Nanobody mutations at the surface of a Nonomuraea DNA ligase

The starting design is a 125-residue nanobody that sits on its target, an ATP-dependent DNA ligase sequence from Nonomuraea, using all three CDR loops and part of its framework. Every structure and binding outcome here is a computed prediction, with no assay behind it.

Target: MKNLTAREIVVGGWKPGKGRRSGGIGSLVMGVFTPDGLTYVGHVGTGFTDADLEELHDLLGPLEVGHSPFTHPVPWRNRWVRPDLVGEVAYTMWTDERRLRHPVWRRLRPDKLPAEVTL

Starting design: QVQLVESGGGSVQAGGSLRLSCAASGSTYTIGTAGWFRQAPGKEREGVAALYKIINKRYYADSVKGRFTVSLDNAKNTVYLQMNSLKPEDTALYYCAALATPPDGDEVPGYIWYWGQGTQVTVSA

A model of the two together, with the target as the first chain:
Amino acid sequence: MKNLTAREIVVGGWKPGKGRRSGGIGSLVMGVFTPDGLTYVGHVGTGFTDADLEELHDLLGPLEVGHSPFTHPVPWRNRWVRPDLVGEVAYTMWTDERRLRHPVWRRLRPDKLPAEVTL
Amino acid sequence: QVQLVESGGGSVQAGGSLRLSCAASGSTYTIGTAGWFRQAPGKEREGVAALYKIINKRYYADSVKGRFTVSLDNAKNTVYLQMNSLKPEDTALYYCAALATPPDGDEVPGYIWYWGQGTQVTVSA
């Protein structure tokens, strides 16, 4: 039996999709805040409805920035955004490298400030 | 360093109004995202209202919708919470929090959340 946990994450960027999603969002770059800033905890690339992707597209455009908002290097080529958006993901566990394993997107959390999203 | 200072708290009868202020001082940082939180004795801190300047969105807890309004005065780097039709259940210590964007320059930008010390709101029946 697979047990899933839910938690909030901050959106710090996105990675373009491939194949049928070419030109749109393939995954979101997730973070949590620590005293030193925004800490990367993985990418989430599944669980999005078409409505989710449309909403995210509209919100992420105005938030784009030219530099990573994360304290440490993040893998892959990503588009960076100001870390204003909070989302909720389901996941199986934390890895030893402080990544969320098997993350699945659930929803935006406009009721949560990014400052609340910590380890 | 950015410092956030809340003011405007106090005691008021049910049905009354208060306006809280949260001023950023000692800083060249610009506020872009801010929110108000409250904590009553023995309870967990809860989010009350949030303002996301860049995407032009405001959010309110269900318990305060229609009664509270959050706003930002960019020139004064001050966030406000207008609280109308106050109820005894609104009694709490109110905190502001803000994400300050560092000024442009040679330094690497950081995204740090700042919190105020809080201002007491007491609403009597």
């Amino acid at each position: 039996m697979k047990n899933l946990t839910a938690r909030e994450i901050v959106v710090g960027g996105w990675k373009p999709g491939k194949g049928r999603r070419s030109g749109g969002i393939g995954s979101l770059v997730m973070g949590v805040f620590t005293p030193d800033g925004l800490t990367y905890v993985g990418h989430v690339g599944t669980g999005f409805t078409d409505a989710d992707l449309e909403e995210l597209h509209d919100l992420l455009g105005p938030l784009e920035v030219g530099h990573s908002p994360f304290t440490h290097p993040v893998p892959w080529r990503n588009r960076w955004v100001r870390p204003d958006l909070v989302g909720e993901v389901a996941y199986t566990m934390w890895t030893d490298e402080r990544r969320l394993r098997h993350p699945v997107w659930r929803r935006l959390r406009p009721d949560k400030l990014p400052a609340e999203v910590t380890l | 360093q950015v410092q956030l200072v809340e003011s405007g708290g106090g005691s008021v009868q049910a049905g009354g109004s208060l306006r809280l202020s949260c001023a950023a001082s000692g800083s060249t940082y610009t506020i872009g995202t801010a929110g108000w939180f409250r904590q009553a004795p023995g309870k967990e801190r809860e989010g009350v209202a949030a303002l996301y300047k860049i995407i032009n969105k405001r959010y309110y807890a269900d318990s305060v919708k229609g009664r509270f309004t959050v706003s930002l005065d960019n020139a004064k780097n001050t966030v406000y919470l207008q609280m109308n039709s106050l109820k005894p259940e609104d009694t709490a210590l109110y905190y502001c929090a803000a994400l300050a964007t560092p000024p442009d320059g040679d330094e690497v930008p950081g995204y740090i959340w700042y919190w105020g010390q809080g201002t007491q709101v007491t609403v009597s029946a």

Numbering is sequential along each chain, with no antibody scheme applied. The binder's CDR2 residues Ile54, Ile55 and Lys57 lie along a target helix bearing Leu59, Pro62 and Leu63. Binder Phe37, Ala50, Tyr52, Trp113 and Trp115 gather around the target's stretch from Leu113 to Glu116. Binder Thr33 and Thr101 hydrogen-bond to target Asp84 and Arg82, respectively. Each design below is made from, and compared with, the best so far, called the template.

Design 1. Does Y111K undermine what the template already does well against the target? Prediction: yes, severely. The binder's Tyr111, in CDR3, rests against the target's loop residues Pro69 and Pro83. With lysine there, no reliable bound arrangement emerges. Aromatic rings stack well on prolines, and a flexible, charged chain is probably a poor substitute. The template stays.

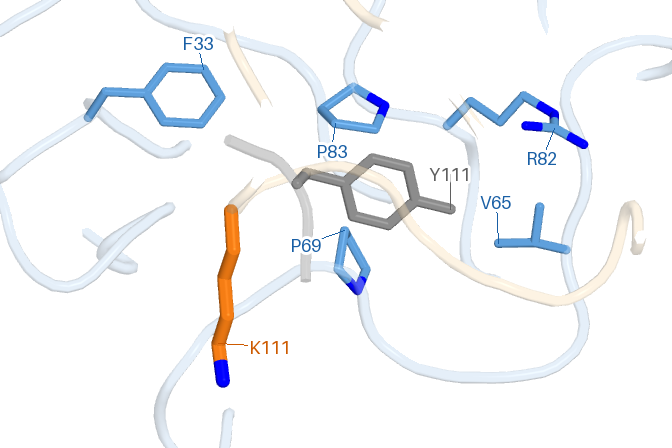
Y111K near target Pro69, Arg82 and Pro83, with the old side chain gray, the new one orange and target residues blue. Dashes in these pictures mark polar contacts in a single prediction; the text follows the consensus of the predictions, so the two can differ.

Design 2. Is the I55L+W113I variant a stronger binder? Prediction: yes, stronger. Binder Leu55 meets target Leu59 and Leu63, as isoleucine does. In CDR3, Ile113 keeps the tryptophan's contacts with target Phe33, Pro114 and Ala115 but loses target Leu113. Meanwhile binder Leu99 settles against target Phe33 and Pro83, and binder Tyr111 reaches target Arg82. That extra packing may explain the gain, though neither mutation can be credited alone. Both enter the template.

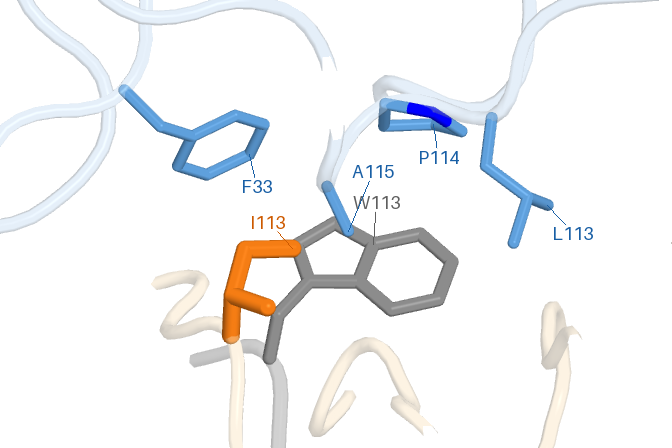
W113I beside target Phe33, Leu113, Pro114 and Ala115.

Design 3. Would D106S+I112K hurt how this binder sticks to the target? Prediction: no, it should help. Both positions lie in CDR3, at the edge of the interface. Binder Asp106 only grazes target His67, and serine makes no lasting contact. Binder Ile112 has no steady partner, whereas lysine brushes target Pro35 and Asp36. Binder Pro109 also comes to rest on target Phe70 and Thr71. A more positive loop may suit the nearby aspartate, but no salt bridge appears. Both mutations are kept.

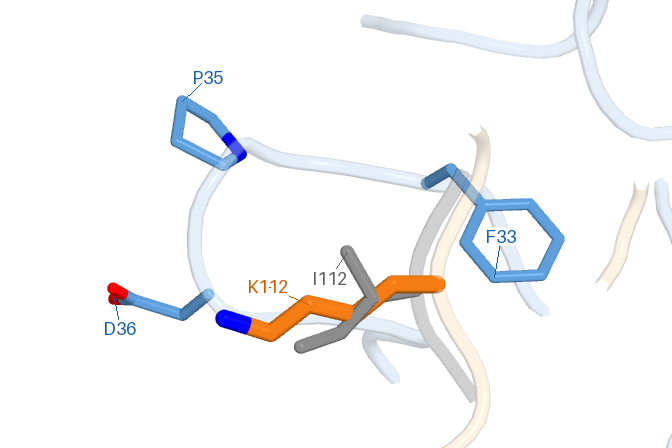
I112K near target Phe33, Pro35 and Asp36.

Design 4. Would Y111L strengthen how the binder grips the target? Prediction: no, it weakens the grip greatly. The binder's tyrosine spans target Pro69, Arg82 and Pro83, while leucine reaches only Pro83. Binder Pro109 also slips off target Phe70 and Thr71. Being hydrophobic is apparently not enough here, and the breadth of a flat ring seems to matter. Tyr111 remains.

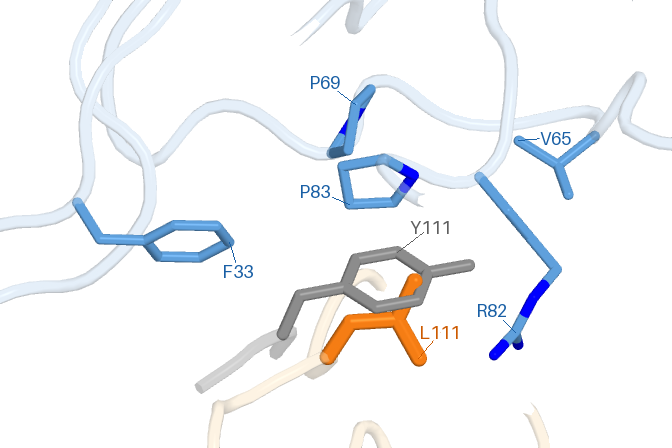
Y111L with target Phe33, Val65, Pro69, Arg82 and Pro83.

Design 5. Does K57R+T101D weaken or strengthen the binder's hold? Prediction: it strengthens it. In the current template, binder Thr101 no longer has a steady partner. Aspartate at this CDR3 position lies against target Arg82 and forms a salt bridge with it, and binder Thr33 gains a hydrogen bond to the same arginine. Binder Arg57 touches target Leu59 more lightly than lysine does, and binder Pro109 loses its packing against target Phe70 and Thr71. The charge pairing is a plausible source of the gain, but it is not tested alone. Both mutations carry forward.

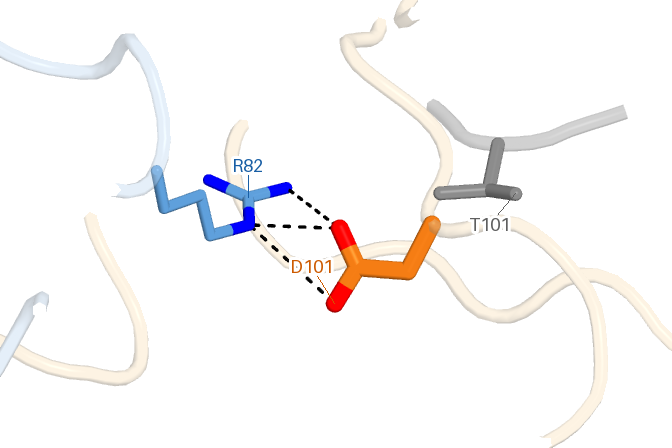
T101D beside target Arg82.

Design 6. Does I54P+L55I undercut the template's hold on the target? Prediction: no, it keeps pace. In CDR2, Pro54 keeps target Leu63 and trades target Pro62 for Arg82, while Ile55 picks up Pro62 alongside target Leu59 and Leu63. Binder Tyr52 gains a hold on target Pro110, but binder Thr33 loses its bond to target Arg82. The helix stays covered by nonpolar side chains, which may be why little changes. The template is retained.

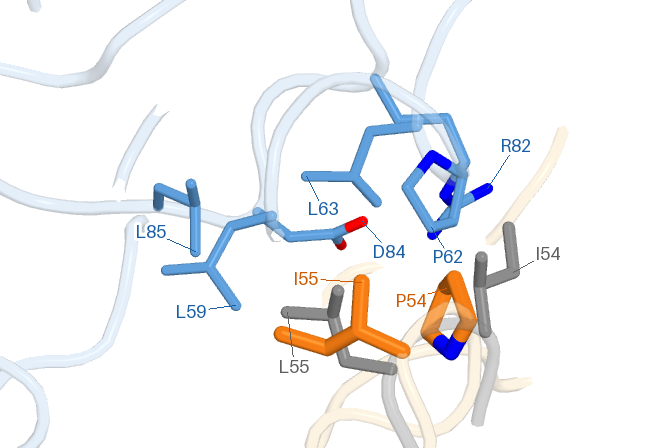
I54P+L55I among target Leu59, Pro62, Leu63, Arg82, Asp84 and Leu85.

Design 7. Does the T33D+L55V variant bind more strongly? Prediction: no, it is a far weaker binder. The binder's Thr33, in CDR1, hydrogen-bonds to both target Arg82 and target Asp84. Aspartate forms a salt bridge with the arginine but puts its negative charge close to Asp84, which also loses contact with binder Tyr52. Binder Val55 still meets target Leu59 and Leu63, and binder Arg57 gains a salt bridge to target Glu55. Charge repulsion, the shorter valine or both could be responsible. Neither mutation is kept.

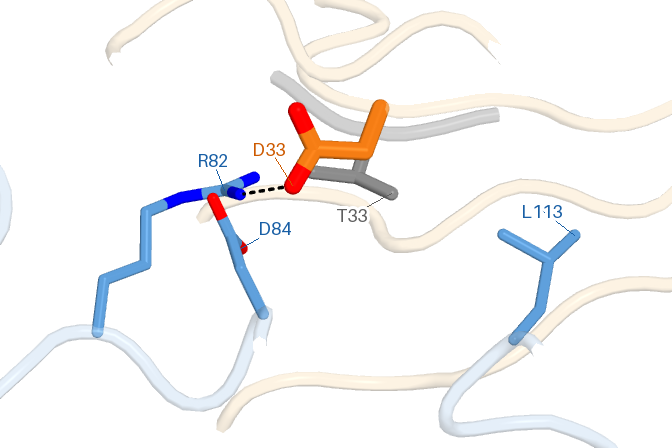
T33D with target Arg82, Asp84 and Leu113.

Design 8. Would L55K+D101G harm the binder's attachment? Prediction: yes, it should hurt badly. Binder Lys55 keeps target Leu59 but loses target Leu63, and it brings a charge to a greasy surface. Glycine at binder position 101 gives up the salt bridge to target Arg82, and binder Thr33 loses its bond to that arginine too. Two parts of the interface suffer at once, so the blame cannot be divided. The template stands.

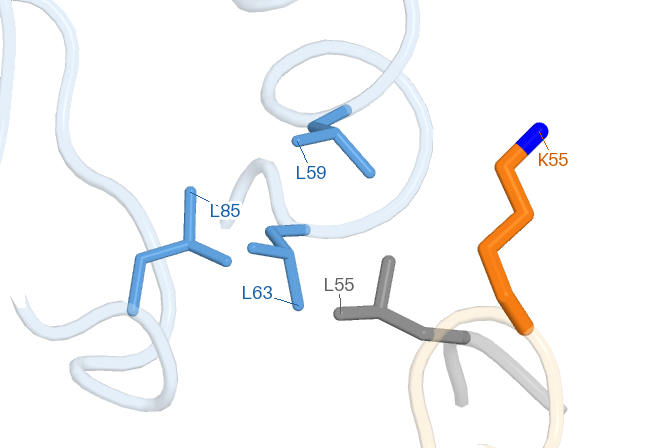
L55K near target Leu59, Leu63 and Leu85.

Design 9. Would I113W tighten the binder's grip? Prediction: yes, it strengthens binding. This restores the binder's original tryptophan, which meets the same target residues as isoleucine: Phe33, Pro114 and Ala115. Binder Tyr52 gains contact with target Pro114 and gives up a hydrogen bond to the backbone of target Lys112. The larger ring probably covers this nonpolar patch more fully, which hints that design 2 improves despite W113I. Trp113 returns to the template.

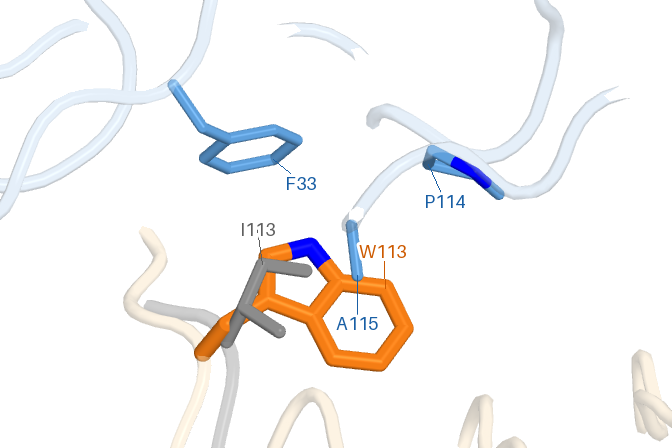
I113W against target Phe33, Pro114 and Ala115.

Design 10. Which way does A50G+I54V move the binder's grip, weaker or stronger? Prediction: stronger. Both mutations shrink CDR2 side chains. Binder Ala50 rests on target Leu113, which glycine hardly reaches. Binder Val54 keeps target Leu63 and exchanges target Pro62 for Arg82, and binder Tyr59 gains a hydrogen bond to the backbone of target Asp111. Less bulk may let the loop seat differently, though the two effects cannot be separated. Both join the template.

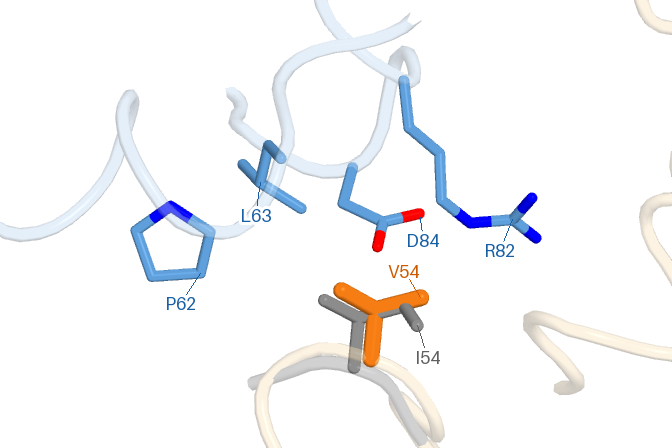
I54V with target Pro62, Leu63, Arg82 and Asp84.

Design 11. Does L55V undermine the template's fit to the target? Prediction: yes, and by a wide margin. Leucine and valine at binder position 55 both touch target Leu63, and binder Tyr111 even gains a backbone hydrogen bond with target Pro69. The contacts do not explain the drop, though valine may be too short to pack well. This mutation could also account for much of the loss in design 7. Leu55 stays.

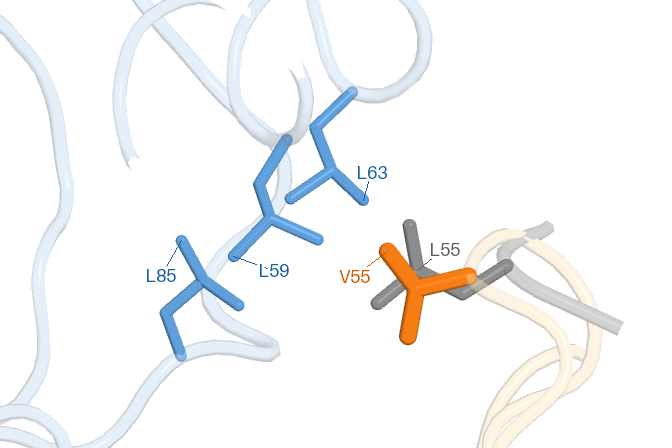
L55V near target Leu59, Leu63 and Leu85.

Design 12. Is R57F+Y111F a stronger binder than the template? Prediction: no, it binds about as well. Binder position 57 swaps a faint touch on target Leu59 for one on target Pro110. Binder Phe111 keeps target Pro69, Arg82 and Pro83, and its backbone hydrogen-bonds to those of target Leu38 and Pro69. Binder Asp101 loses its salt bridge to target Arg82 but bonds to target His67. Set beside lysine and leucine, phenylalanine suggests that the ring at 111 matters more than the hydroxyl. The template is unchanged.

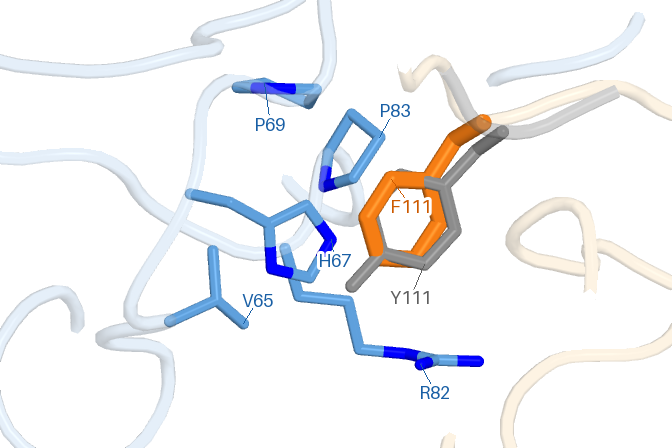
Y111F with target Val65, His67, Pro69, Arg82 and Pro83.

Design 13. Would V54T+P109V hurt how well the binder holds on? Prediction: no, likely no real effect. Binder Thr54, similar in shape to valine, keeps target Leu63 but loses target Arg82. In CDR3, Pro109 only skims target Ser68, Phe70 and Thr71, and valine skims just Ser68. Both positions seem tolerant of modest changes. Neither mutation is adopted.

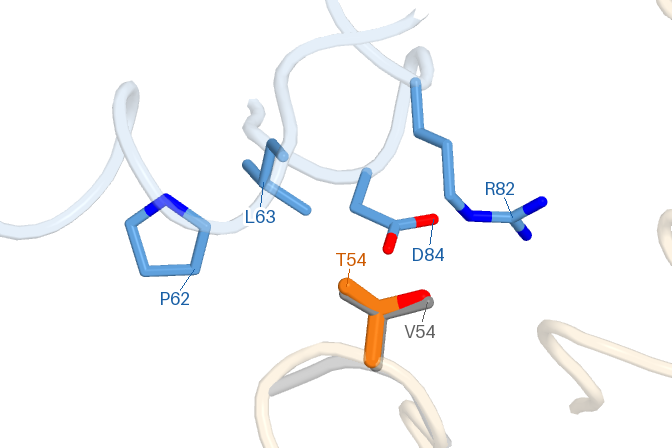
V54T near target Pro62, Leu63, Arg82 and Asp84.

Design 14. Would W113I strengthen the grip of the present template? Prediction: no, it weakens it. Binder Ile113 holds target Phe33 and Ala115 but misses target Pro114. Binder Tyr59 loses both its bond to the backbone of target Asp111 and its contact with target Leu113, although binder Tyr52 regains its bond to the backbone of target Lys112. As in design 9, the larger ring appears to fit better. Trp113 is kept.

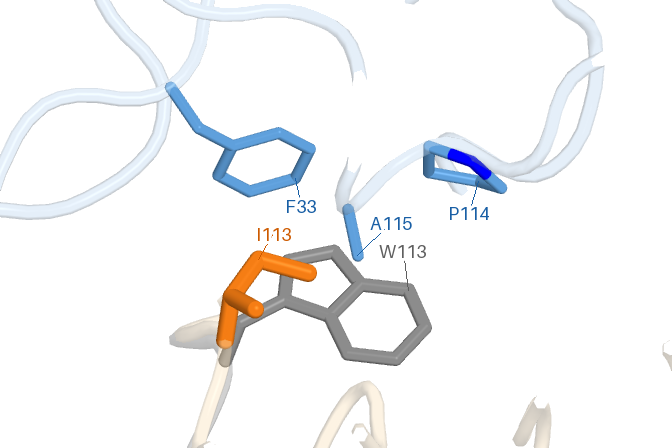
W113I beside target Phe33, Pro114 and Ala115.

Design 15. Does Y59R+A97M loosen or tighten the binder's hold? Prediction: it loosens it sharply. The binder's Tyr59, in CDR2, lies on target Asp111 and Leu113 and bonds to the backbone of that aspartate. Arginine leaves both, touching and bonding to target Pro110 instead. At the base of CDR3, Met97 presses on target Ala115, which alanine scarcely meets. Lost aromatic packing or crowding by methionine could each be the cause. The template stays.

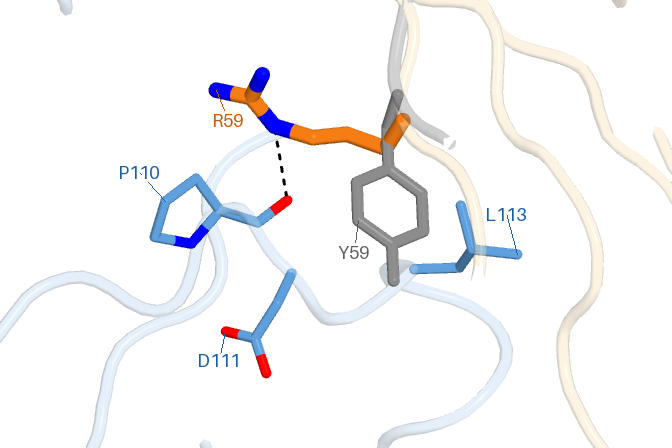
Y59R with target Pro110, Asp111 and Leu113.

Design 16. Does Y52W+L55H undermine what the template does well? Prediction: no, it holds level. Binder Trp52 keeps the tyrosine's contacts with target Asp84, Leu113 and Pro114, adding a hydrogen bond to the Asp84 backbone. Binder His55 keeps target Leu63, reaches target Leu59 and bonds to its backbone. However, binder Val54 loses target Arg82, and binder Tyr59 loses target Leu113. Gains and losses may cancel, and neither mutation is carried forward.

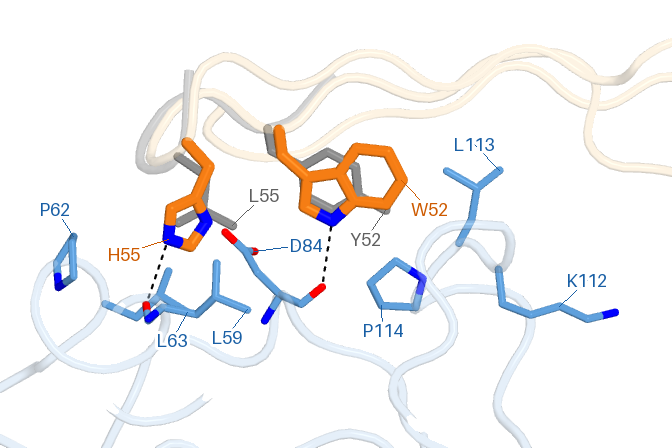
Y52W+L55H among target Leu59, Pro62, Leu63, Asp84, Lys112, Leu113 and Pro114.

The best overall is design 10, which differs from the start by A50G+I54V+I55L+K57R+T101D+D106S+I112K. It is predicted to bind far better than the starting design, with a confidently modelled interface.

Final design: QVQLVESGGGSVQAGGSLRLSCAASGSTYTIGTAGWFRQAPGKEREGVAGLYKVLNRRYYADSVKGRFTVSLDNAKNTVYLQMNSLKPEDTALYYCAALADPPDGSEVPGYKWYWGQGTQVTVSA

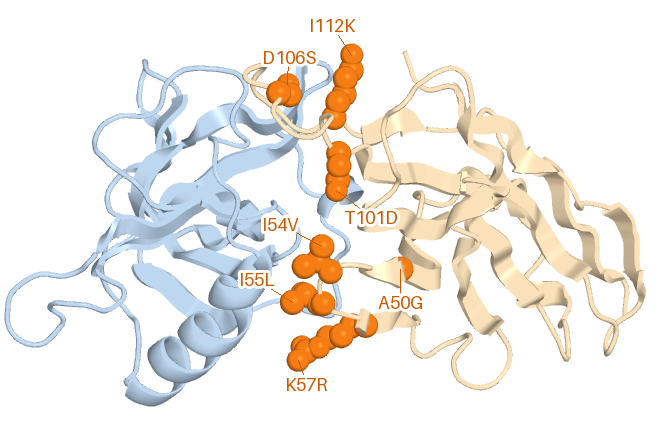
The whole final complex, with the target pale blue, the binder pale orange and side chains that differ from the start as orange spheres.

What does this target want from a binder? The predictions favor an aromatic ring at binder position 111, across target Pro69, Arg82 and Pro83, and tryptophan at 113, over target Phe33, Pro114 and Ala115. They favor keeping binder Phe37, Tyr52 and Tyr59 around target Leu113, with binder Leu99 and Trp115 extending the nonpolar cover.

Against target Leu63, the predictions favor leucine at binder position 55, though isoleucine and histidine hold level in paired mutations, and position 54 is more forgiving. At target Arg82 and Asp84, they favor a neutral hydrogen-bonding threonine at binder position 33, with the acidic side chain placed at 101.

The clearest binder substitutions to avoid are lysine or leucine at 111, valine at 55 and isoleucine at 113. Aspartate at 33, lysine at 55, glycine at 101, arginine at 59 and methionine at 97 are also suspect, but each is predicted to fare poorly only as part of a pair.